# Substitutions in a minibinder against an Asp23/Gls24 family protein

The target is an Asp23/Gls24 family envelope stress response protein from Actinomycetes.

Target sequence: MLLDDDGAADTVAGIARAVPGVTGLHTGMFGEVATYLPGRSVPGVRITDDRIDVHISVAAGTAVRGTAAAVRAAVGAEFPGTDVDVTVEDVTSPQVPDIDSETDQLEEDR

Starting binder sequence: SNPYIKFFDLKRFEKLGLEKEKEKQEELEEKAEEVLENIEDKEERKEKLAEINEEMEELEKILEEAEKKAA

The two are predicted to dock like this:
């Protein structure tokens, strides 16, 4: 029985965030890349029957191509047989701690 | 406002025998990485990445047409 994407989207986001060099997930300007769930959303993840789209931010100075490939491979390993596309939306400075956190897209409210 | 780069699964090109297109996509991805690492000015990065993205869009069209033909 297939899940209704609420567990899969969280799994994809967790995998992507765990890849070295990934600083976050990015919804696009209008939230067009996200999985919408009851009372919340998973930014930067869109899942269909045959494809997973992941939109990420990466740290400056990171091997961007290698990081995108690592995200694609890690997600693909969890969801075999599904094509995975990775888009890098932003590059963030890895050196400047902005007092614990600075998110440019997580308003967390709907 | 921010630069973006789409990284295709290069196996898609390999499965369809598109070796020249695979190599061009790899080159474009490498160029995009250099732009992101070396150009700090946001407007200049956006312009450079837009040029690269146009070439990537051409490769995406070729890939999609080839996948349709193989299906």
């Amino acid at each position: 029985m297939l899940l209704d994407d609420d567990g899969a989207a969280d799994t994809v986001a967790g995998i992507a965030r765990a890849v070295p060099g990934v600083t976050g997930l990015h919804t696009g300007m209008f939230g067009e890349v996200a999985t919408y769930l009851p009372g919340r959303s998973v930014p930067g993840v869109r899942i269909t029957d045959d494809r997973i789209d992941v939109h990420i931010s990466v740290a400056a100075g990171t091997a961007v191509r290698g990081t995108a490939a690592a995200v694609r491979a890690a997600v693909g390993a969890e969801f075999p047989g599904t094509d995975v596309d990775v888009t890098v939306e932003d590059v963030t400075s890895p050196q400047v701690p902005d007092i614990d956190s600075e998110t440019d897209q997580l308003e967390e409210d709907r | 406002s921010n630069p973006y780069i789409k990284f295709f699964d290069l196996k898609r090109f390999e499965k369809l025998g598109l070796e020249k297109e695979k190599e061009k996509q790899e080159e474009l991805e490498e160029k995009a990485e250099e732009v992101l690492e070396n150009i700090e000015d946001k407007e200049e990065r956006k312009e450079k990445l837009a040029e690269i993205n146009e070439e990537m869009e051409e490769l995406e069209k070729i890939l999609e047409e080839a996948e349709k033909k193989a299906a």

All complexes described here are computer models, and all outcomes are predicted from them rather than measured.

## P to H at position 3

This substitution in the binder's N-terminal loop is predicted to be harmless but brings no gain. Neither the starting binder nor the variant docks reliably, and the starting binder remains the parent sequence.

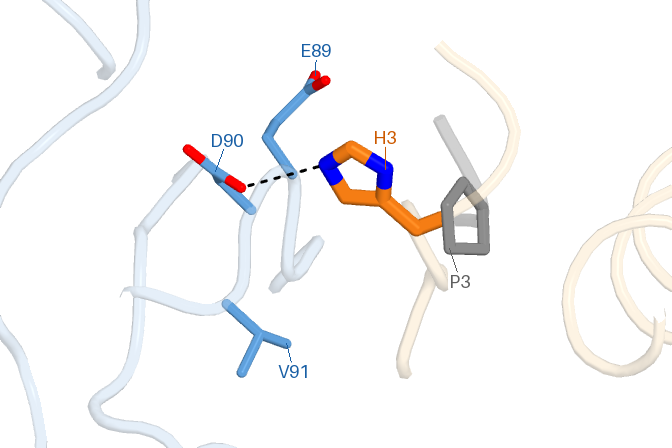
P to H at position 3, with the old side chain gray, the new one orange and target E89, D90 and V91 blue. Throughout, dashed lines are the polar contacts of just the one model drawn; the text counts only contacts that most of the models share.

## F to E at position 8

Exchanging an aromatic loop residue for an acidic one has a neutral predicted effect. The binder's placement stays uncertain, and the substitution is dropped.

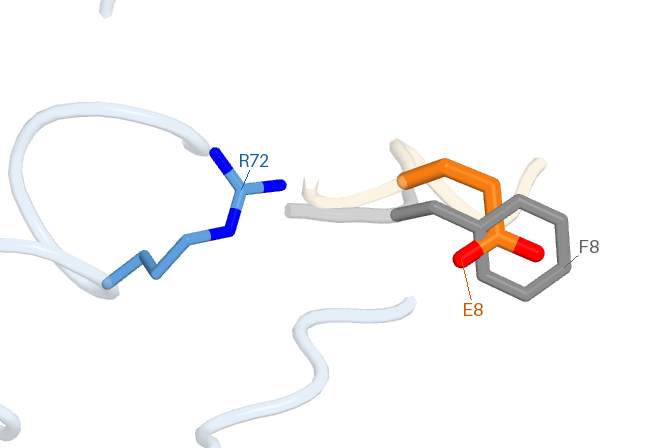
F to E at position 8, with target R72.

## I to Q at position 5, D to Y at position 9 and R to H at position 12

This variant, altered in the binder's strand, the following loop and the first helix, scores below the parent sequence. Without a dependable complex, no contact explains the decline.

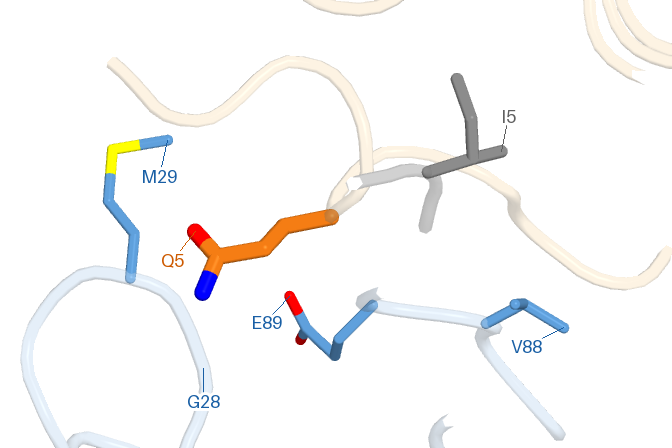
I to Q at position 5, with the old binder overlaid on the new pose near target G28, M29, V88 and E89.

## E to K at position 33

Reversing this charge in the binder's second helix is predicted to be harmful. Docking remains unresolved, so the cause is unclear.

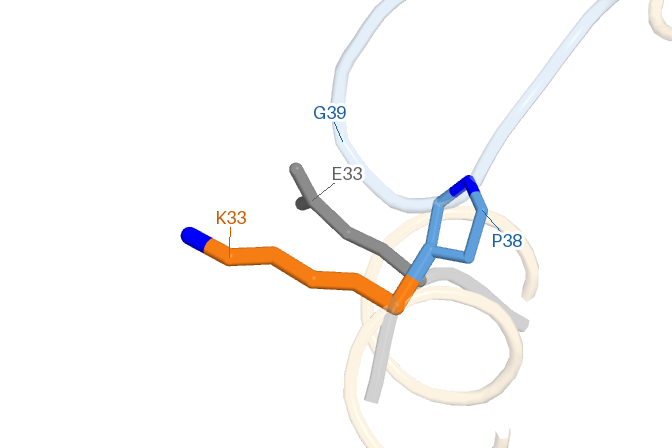
E to K at position 33, with the old binder overlaid on the new pose near target P38 and G39.

## I to T at position 5

A smaller, more polar strand residue comes out about level with the parent sequence. No clear binding mode emerges, and I5 stays.

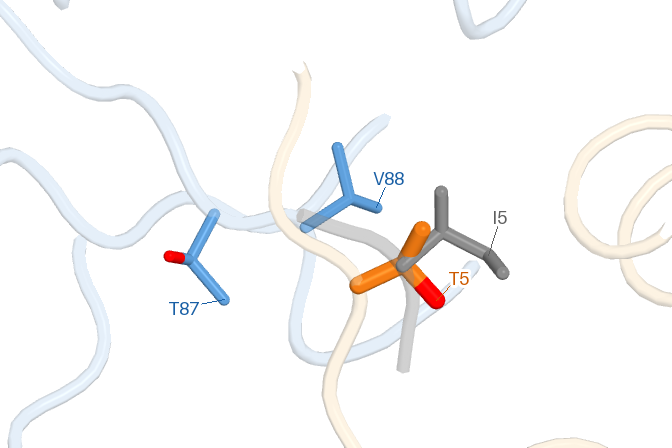
I to T at position 5, with target T87 and V88.

## F to K at position 7

Lysine in place of this aromatic strand residue underperforms in silico. Lost hydrophobic surface may matter, but neither model is certain enough to show it.

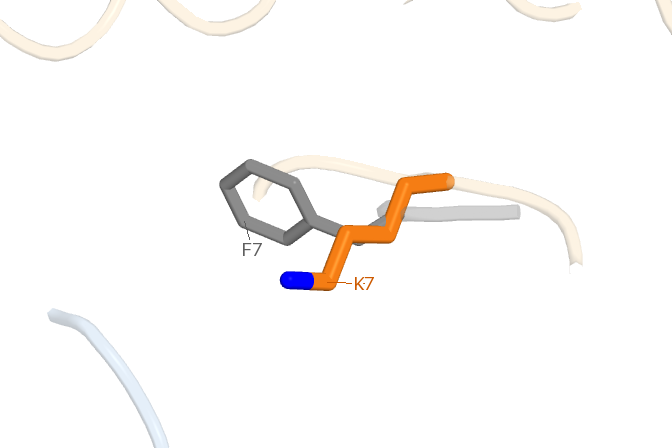
F to K at position 7, with the old binder overlaid on the new pose and no target residue close enough to draw.

## P to H at position 3, I to Y at position 5 and L to A at position 36

The predicted effect of these loop, strand and second-helix substitutions is negative. The binder still has no settled site, and their contributions cannot be separated.

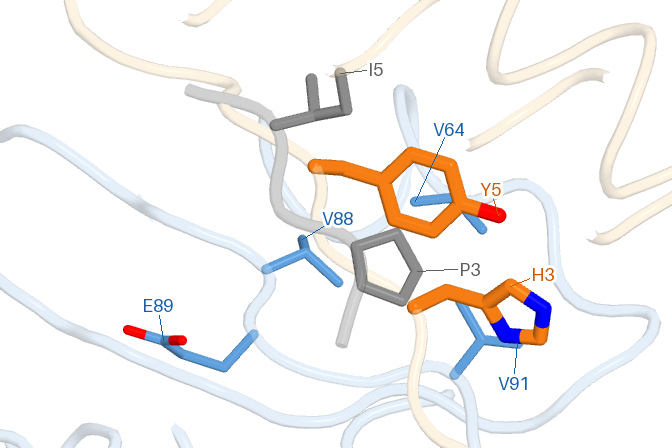
I to Y at position 5 and P to H at position 3, with target V64, V88, E89 and V91.

## L to P at position 10

Proline at the start of the binder's first helix comes out far ahead in the prediction, and this variant becomes the parent sequence. A well-defined complex appears, with binder P10 resting against target R72. The binder's strand pairs with a target strand through backbone hydrogen bonds, from I5 to target V88 and from F7 to target V86.

Proline restricts the backbone and is well tolerated at the beginning of a helix. It may therefore hold the preceding loop and strand in a shape suited to pairing.

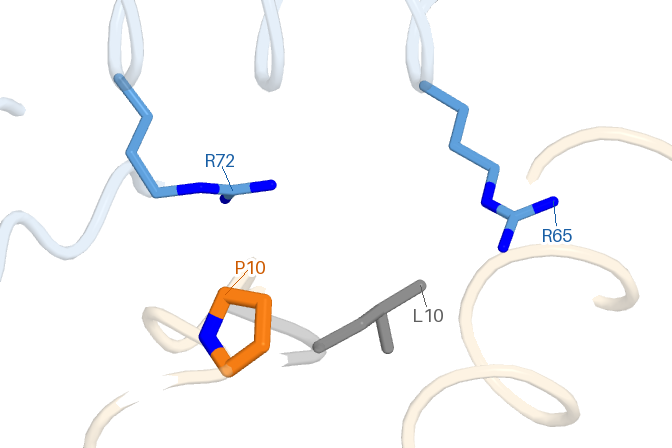
L to P at position 10, with target R65 and R72.

## D to M at position 9

This loop substitution is predicted to be very harmful. Binder D9 lies against target R72, D83 and V84, hydrogen-bonds to the V84 backbone and uses its own backbone to bond with target D85. With methionine, reliable docking disappears. The short polar side chain probably anchors the loop, despite the nearby negative charge of target D83.

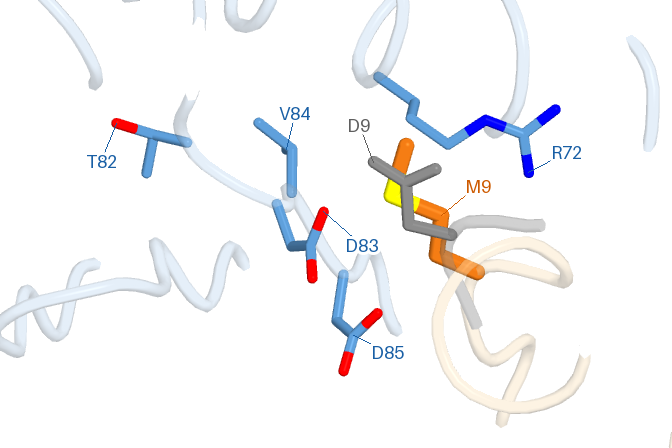
D to M at position 9, with target R72, T82, D83, V84 and D85.

## R to K at position 12

Although it conserves charge, this first-helix variant scores far below the parent sequence. Binder R12 forms a salt bridge with target D85 and contacts R51 and D83, whereas K12 bridges to D83. Binder K6 takes over target D85 but approaches the like-charged R51, and binder F7 loses its packing against target V86. Arginine's longer reach and broad charged group appear to support an arrangement that lysine cannot.

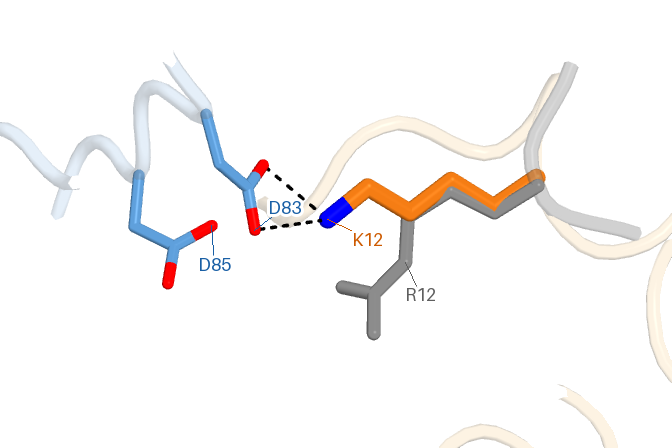
R to K at position 12, with the old binder overlaid on the new pose near target D83 and D85.

## D to E at position 9, K to L at position 11 and K to N at position 15

Together these substitutions come out behind in the prediction. Binder E9 keeps the hydrogen bonds of D9, though it no longer packs against target V84. In the binder's first helix, K11 and K15 both form salt bridges with target D83, while L11 only grazes it and N15 makes no lasting contact. The bond from K11 to the target T82 backbone also goes. Lost charge pairing is a plausible cause, but no substitution is tested alone.

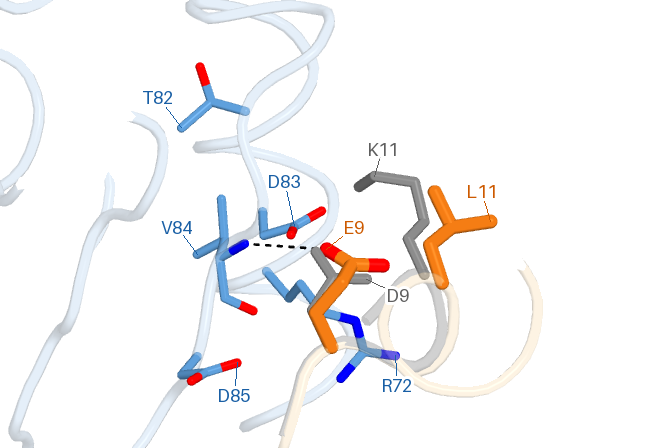
D to E at position 9 and K to L at position 11, with target R72, T82, D83, V84 and D85.

## I to Y at position 5

Tyrosine at this strand position underperforms severely in silico. It keeps the backbone pairing with target V88, packs against V64 and V88, and adds hydrogen bonds to the backbone of target V64 and R65. However, binder F7 loses packing against target R65 and V86, and binder Y4 shifts from target T87 to D90. The bulky ring seems to gain its contacts at its neighbors' expense.

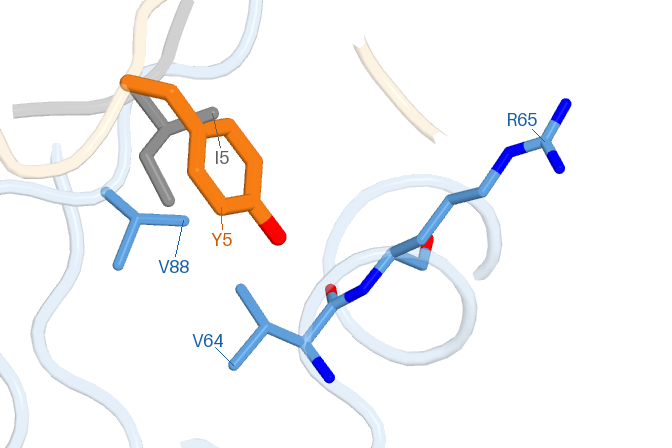
I to Y at position 5, with target V64, R65 and V88.

## F to Y at position 7, K to N at position 11 and E to I at position 26

The predicted effect is positive, and all three substitutions enter the parent sequence. Like F7, binder Y7 sits against target V64, R65, A68, V86 and V88 and pairs with the V86 backbone. Binder N11 replaces a salt bridge to target D83 with a hydrogen bond, while position 26, in the second helix, only brushes target R65 before and after. Binder E33 moves its packing from target R65 to V64, and binder E30 loses its salt bridge to R65. These contacts do not reveal which substitution helps.

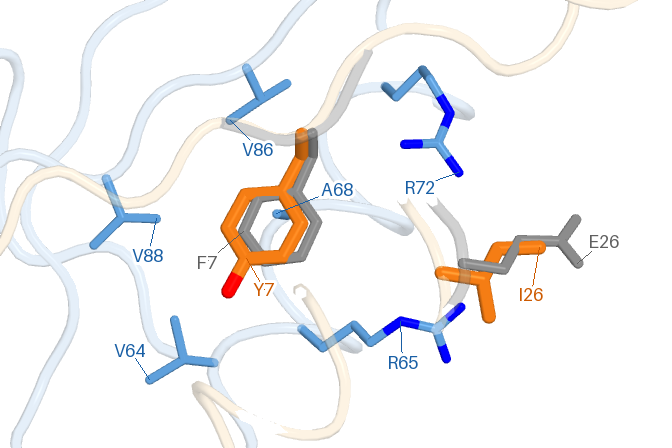
F to Y at position 7 and E to I at position 26, with target V64, R65, A68, R72, V86 and V88.

## E to F at position 29

This second-helix substitution has a strongly negative predicted effect. Binder F29 touches target V64 and R65 but cannot reproduce the salt bridge from E29 to R65. Binder Y7 trades target V64 and V88 for A69, and binder P10 leaves target R72. The added hydrophobic contact apparently cannot offset the lost charge pair and displaced packing.

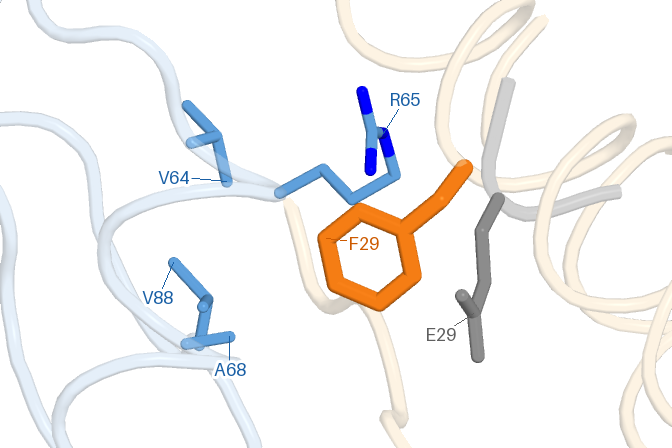
E to F at position 29, with target V64, R65, A68 and V88.

## I to L at position 5

Leucine is predicted to be harmless, with no clear benefit, and is not carried forward. The backbone bond to target V88 persists, and binder E30 regains its salt bridge with target R65. This fits a position that acts mainly through its backbone and tolerates a similarly sized side chain.

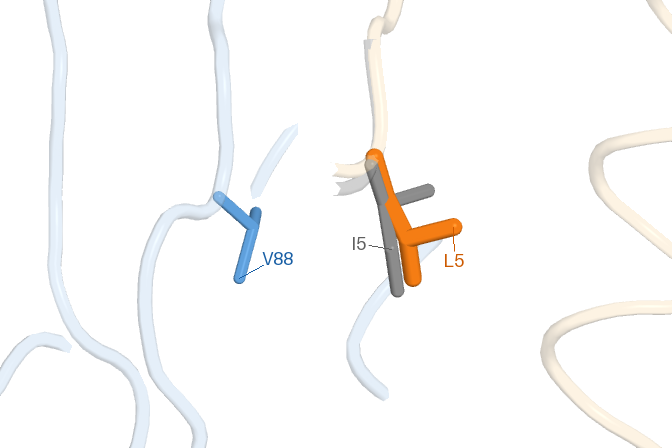
I to L at position 5, with target V88.

## Y to F at position 7

Restoring phenylalanine alone scores far below the parent sequence. The ring keeps most of its contacts and the residue's backbone gains a bond to target R72, but packing against target V86 is lost. Binder D9 also loses its contact with target D83 and its bond to the V84 backbone. The hydroxyl thus matters alongside binder N11 and I26, perhaps by positioning the ring and adjacent loop, since it shows no hydrogen bond to the target itself.

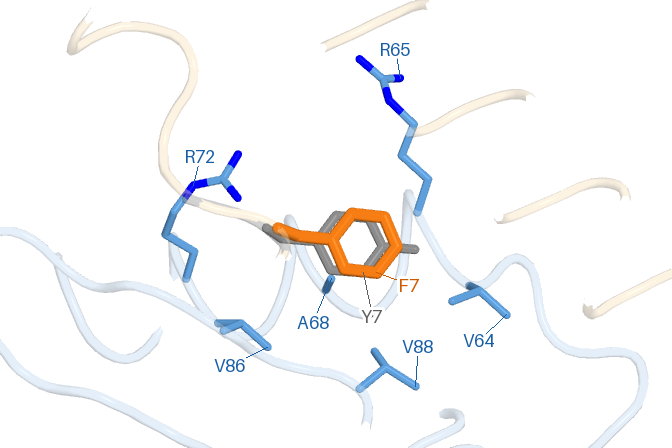
Y to F at position 7, with target V64, R65, A68, R72, V86 and V88.

## P to N at position 3, K to N at position 15 and E to Y at position 29

This variant comes out far behind in the prediction and no longer docks in a defined way. It removes the salt bridges from binder K15 to target D83 and from binder E29 to target R65. Those losses may matter more than the faint contacts of binder P3, although the effects are not isolated.

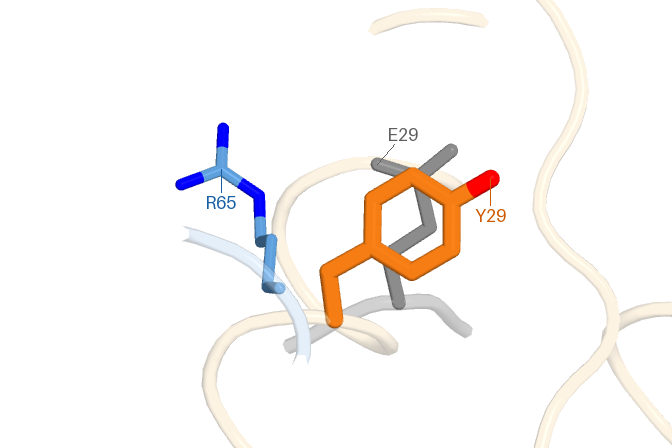
E to Y at position 29, with target R65.

## E to D at position 29

Shortening this acidic side chain is predicted to be very harmful, and the binder's placement becomes uncertain. Aspartate may fall short of target R65. Taken with the aromatic replacements, this suggests that the position needs both negative charge and reach.

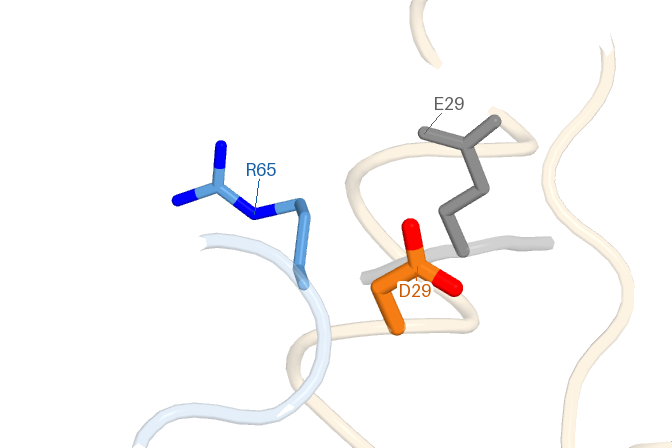
E to D at position 29, with target R65.

## P to L at position 3

Leucine in the N-terminal loop outperforms the parent sequence in silico and is kept. Binder P3 only skims target V88 and E89, whereas L3 packs against E89, D90 and V91 and forms a backbone hydrogen bond with E89. Binder S1 gains a hydrogen bond to target D90, and binder Y4 a backbone bond to target V88.

Replacing proline frees a backbone amide and probably lets the strand pairing extend. Histidine and asparagine also free it, but appear only in variants without a settled interface to extend.

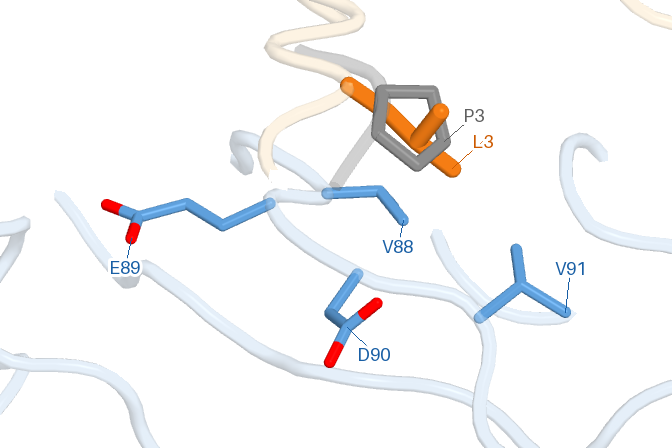
P to L at position 3, with target V88, E89, D90 and V91.

## The resulting design and what the target favors

The best design carries P to L at position 3, F to Y at position 7, L to P at position 10, K to N at position 11 and E to I at position 26. It comes out far ahead of the starting binder in the prediction, with a confidently modeled interface.

Final binder sequence: SNLYIKYFDPNRFEKLGLEKEKEKQIELEEKAEEVLENIEDKEERKEKLAEINEEMEELEKILEEAEKKAA

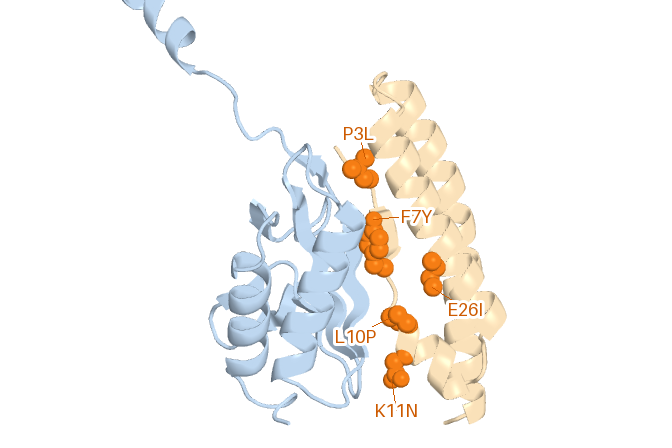
The final complex, with the target pale blue, the binder pale orange and side chains that differ from the start as orange spheres.

The predictions favor a binder whose backbone pairs along target V86 to E89. On the binder, they favor leucine at position 3, a moderately sized aliphatic residue at position 5 and tyrosine at position 7, which covers the hydrophobic patch around target V64, A68, V86 and V88. Where the strand leads into the helix, they favor a hydrogen-bonding aspartate at position 9 and proline at position 10.

Around this core, the preferred contacts are polar: binder R12 with target D85, binder E29 with target R65 and, on evidence from combined substitutions only, binder N11 and K15 with target D83. The predictions disfavor aromatic bulk at binder positions 5 and 29, a hydrophobic residue at position 9, loss of the hydroxyl at position 7, and shorter side chains at positions 12 and 29, even when the charge is preserved.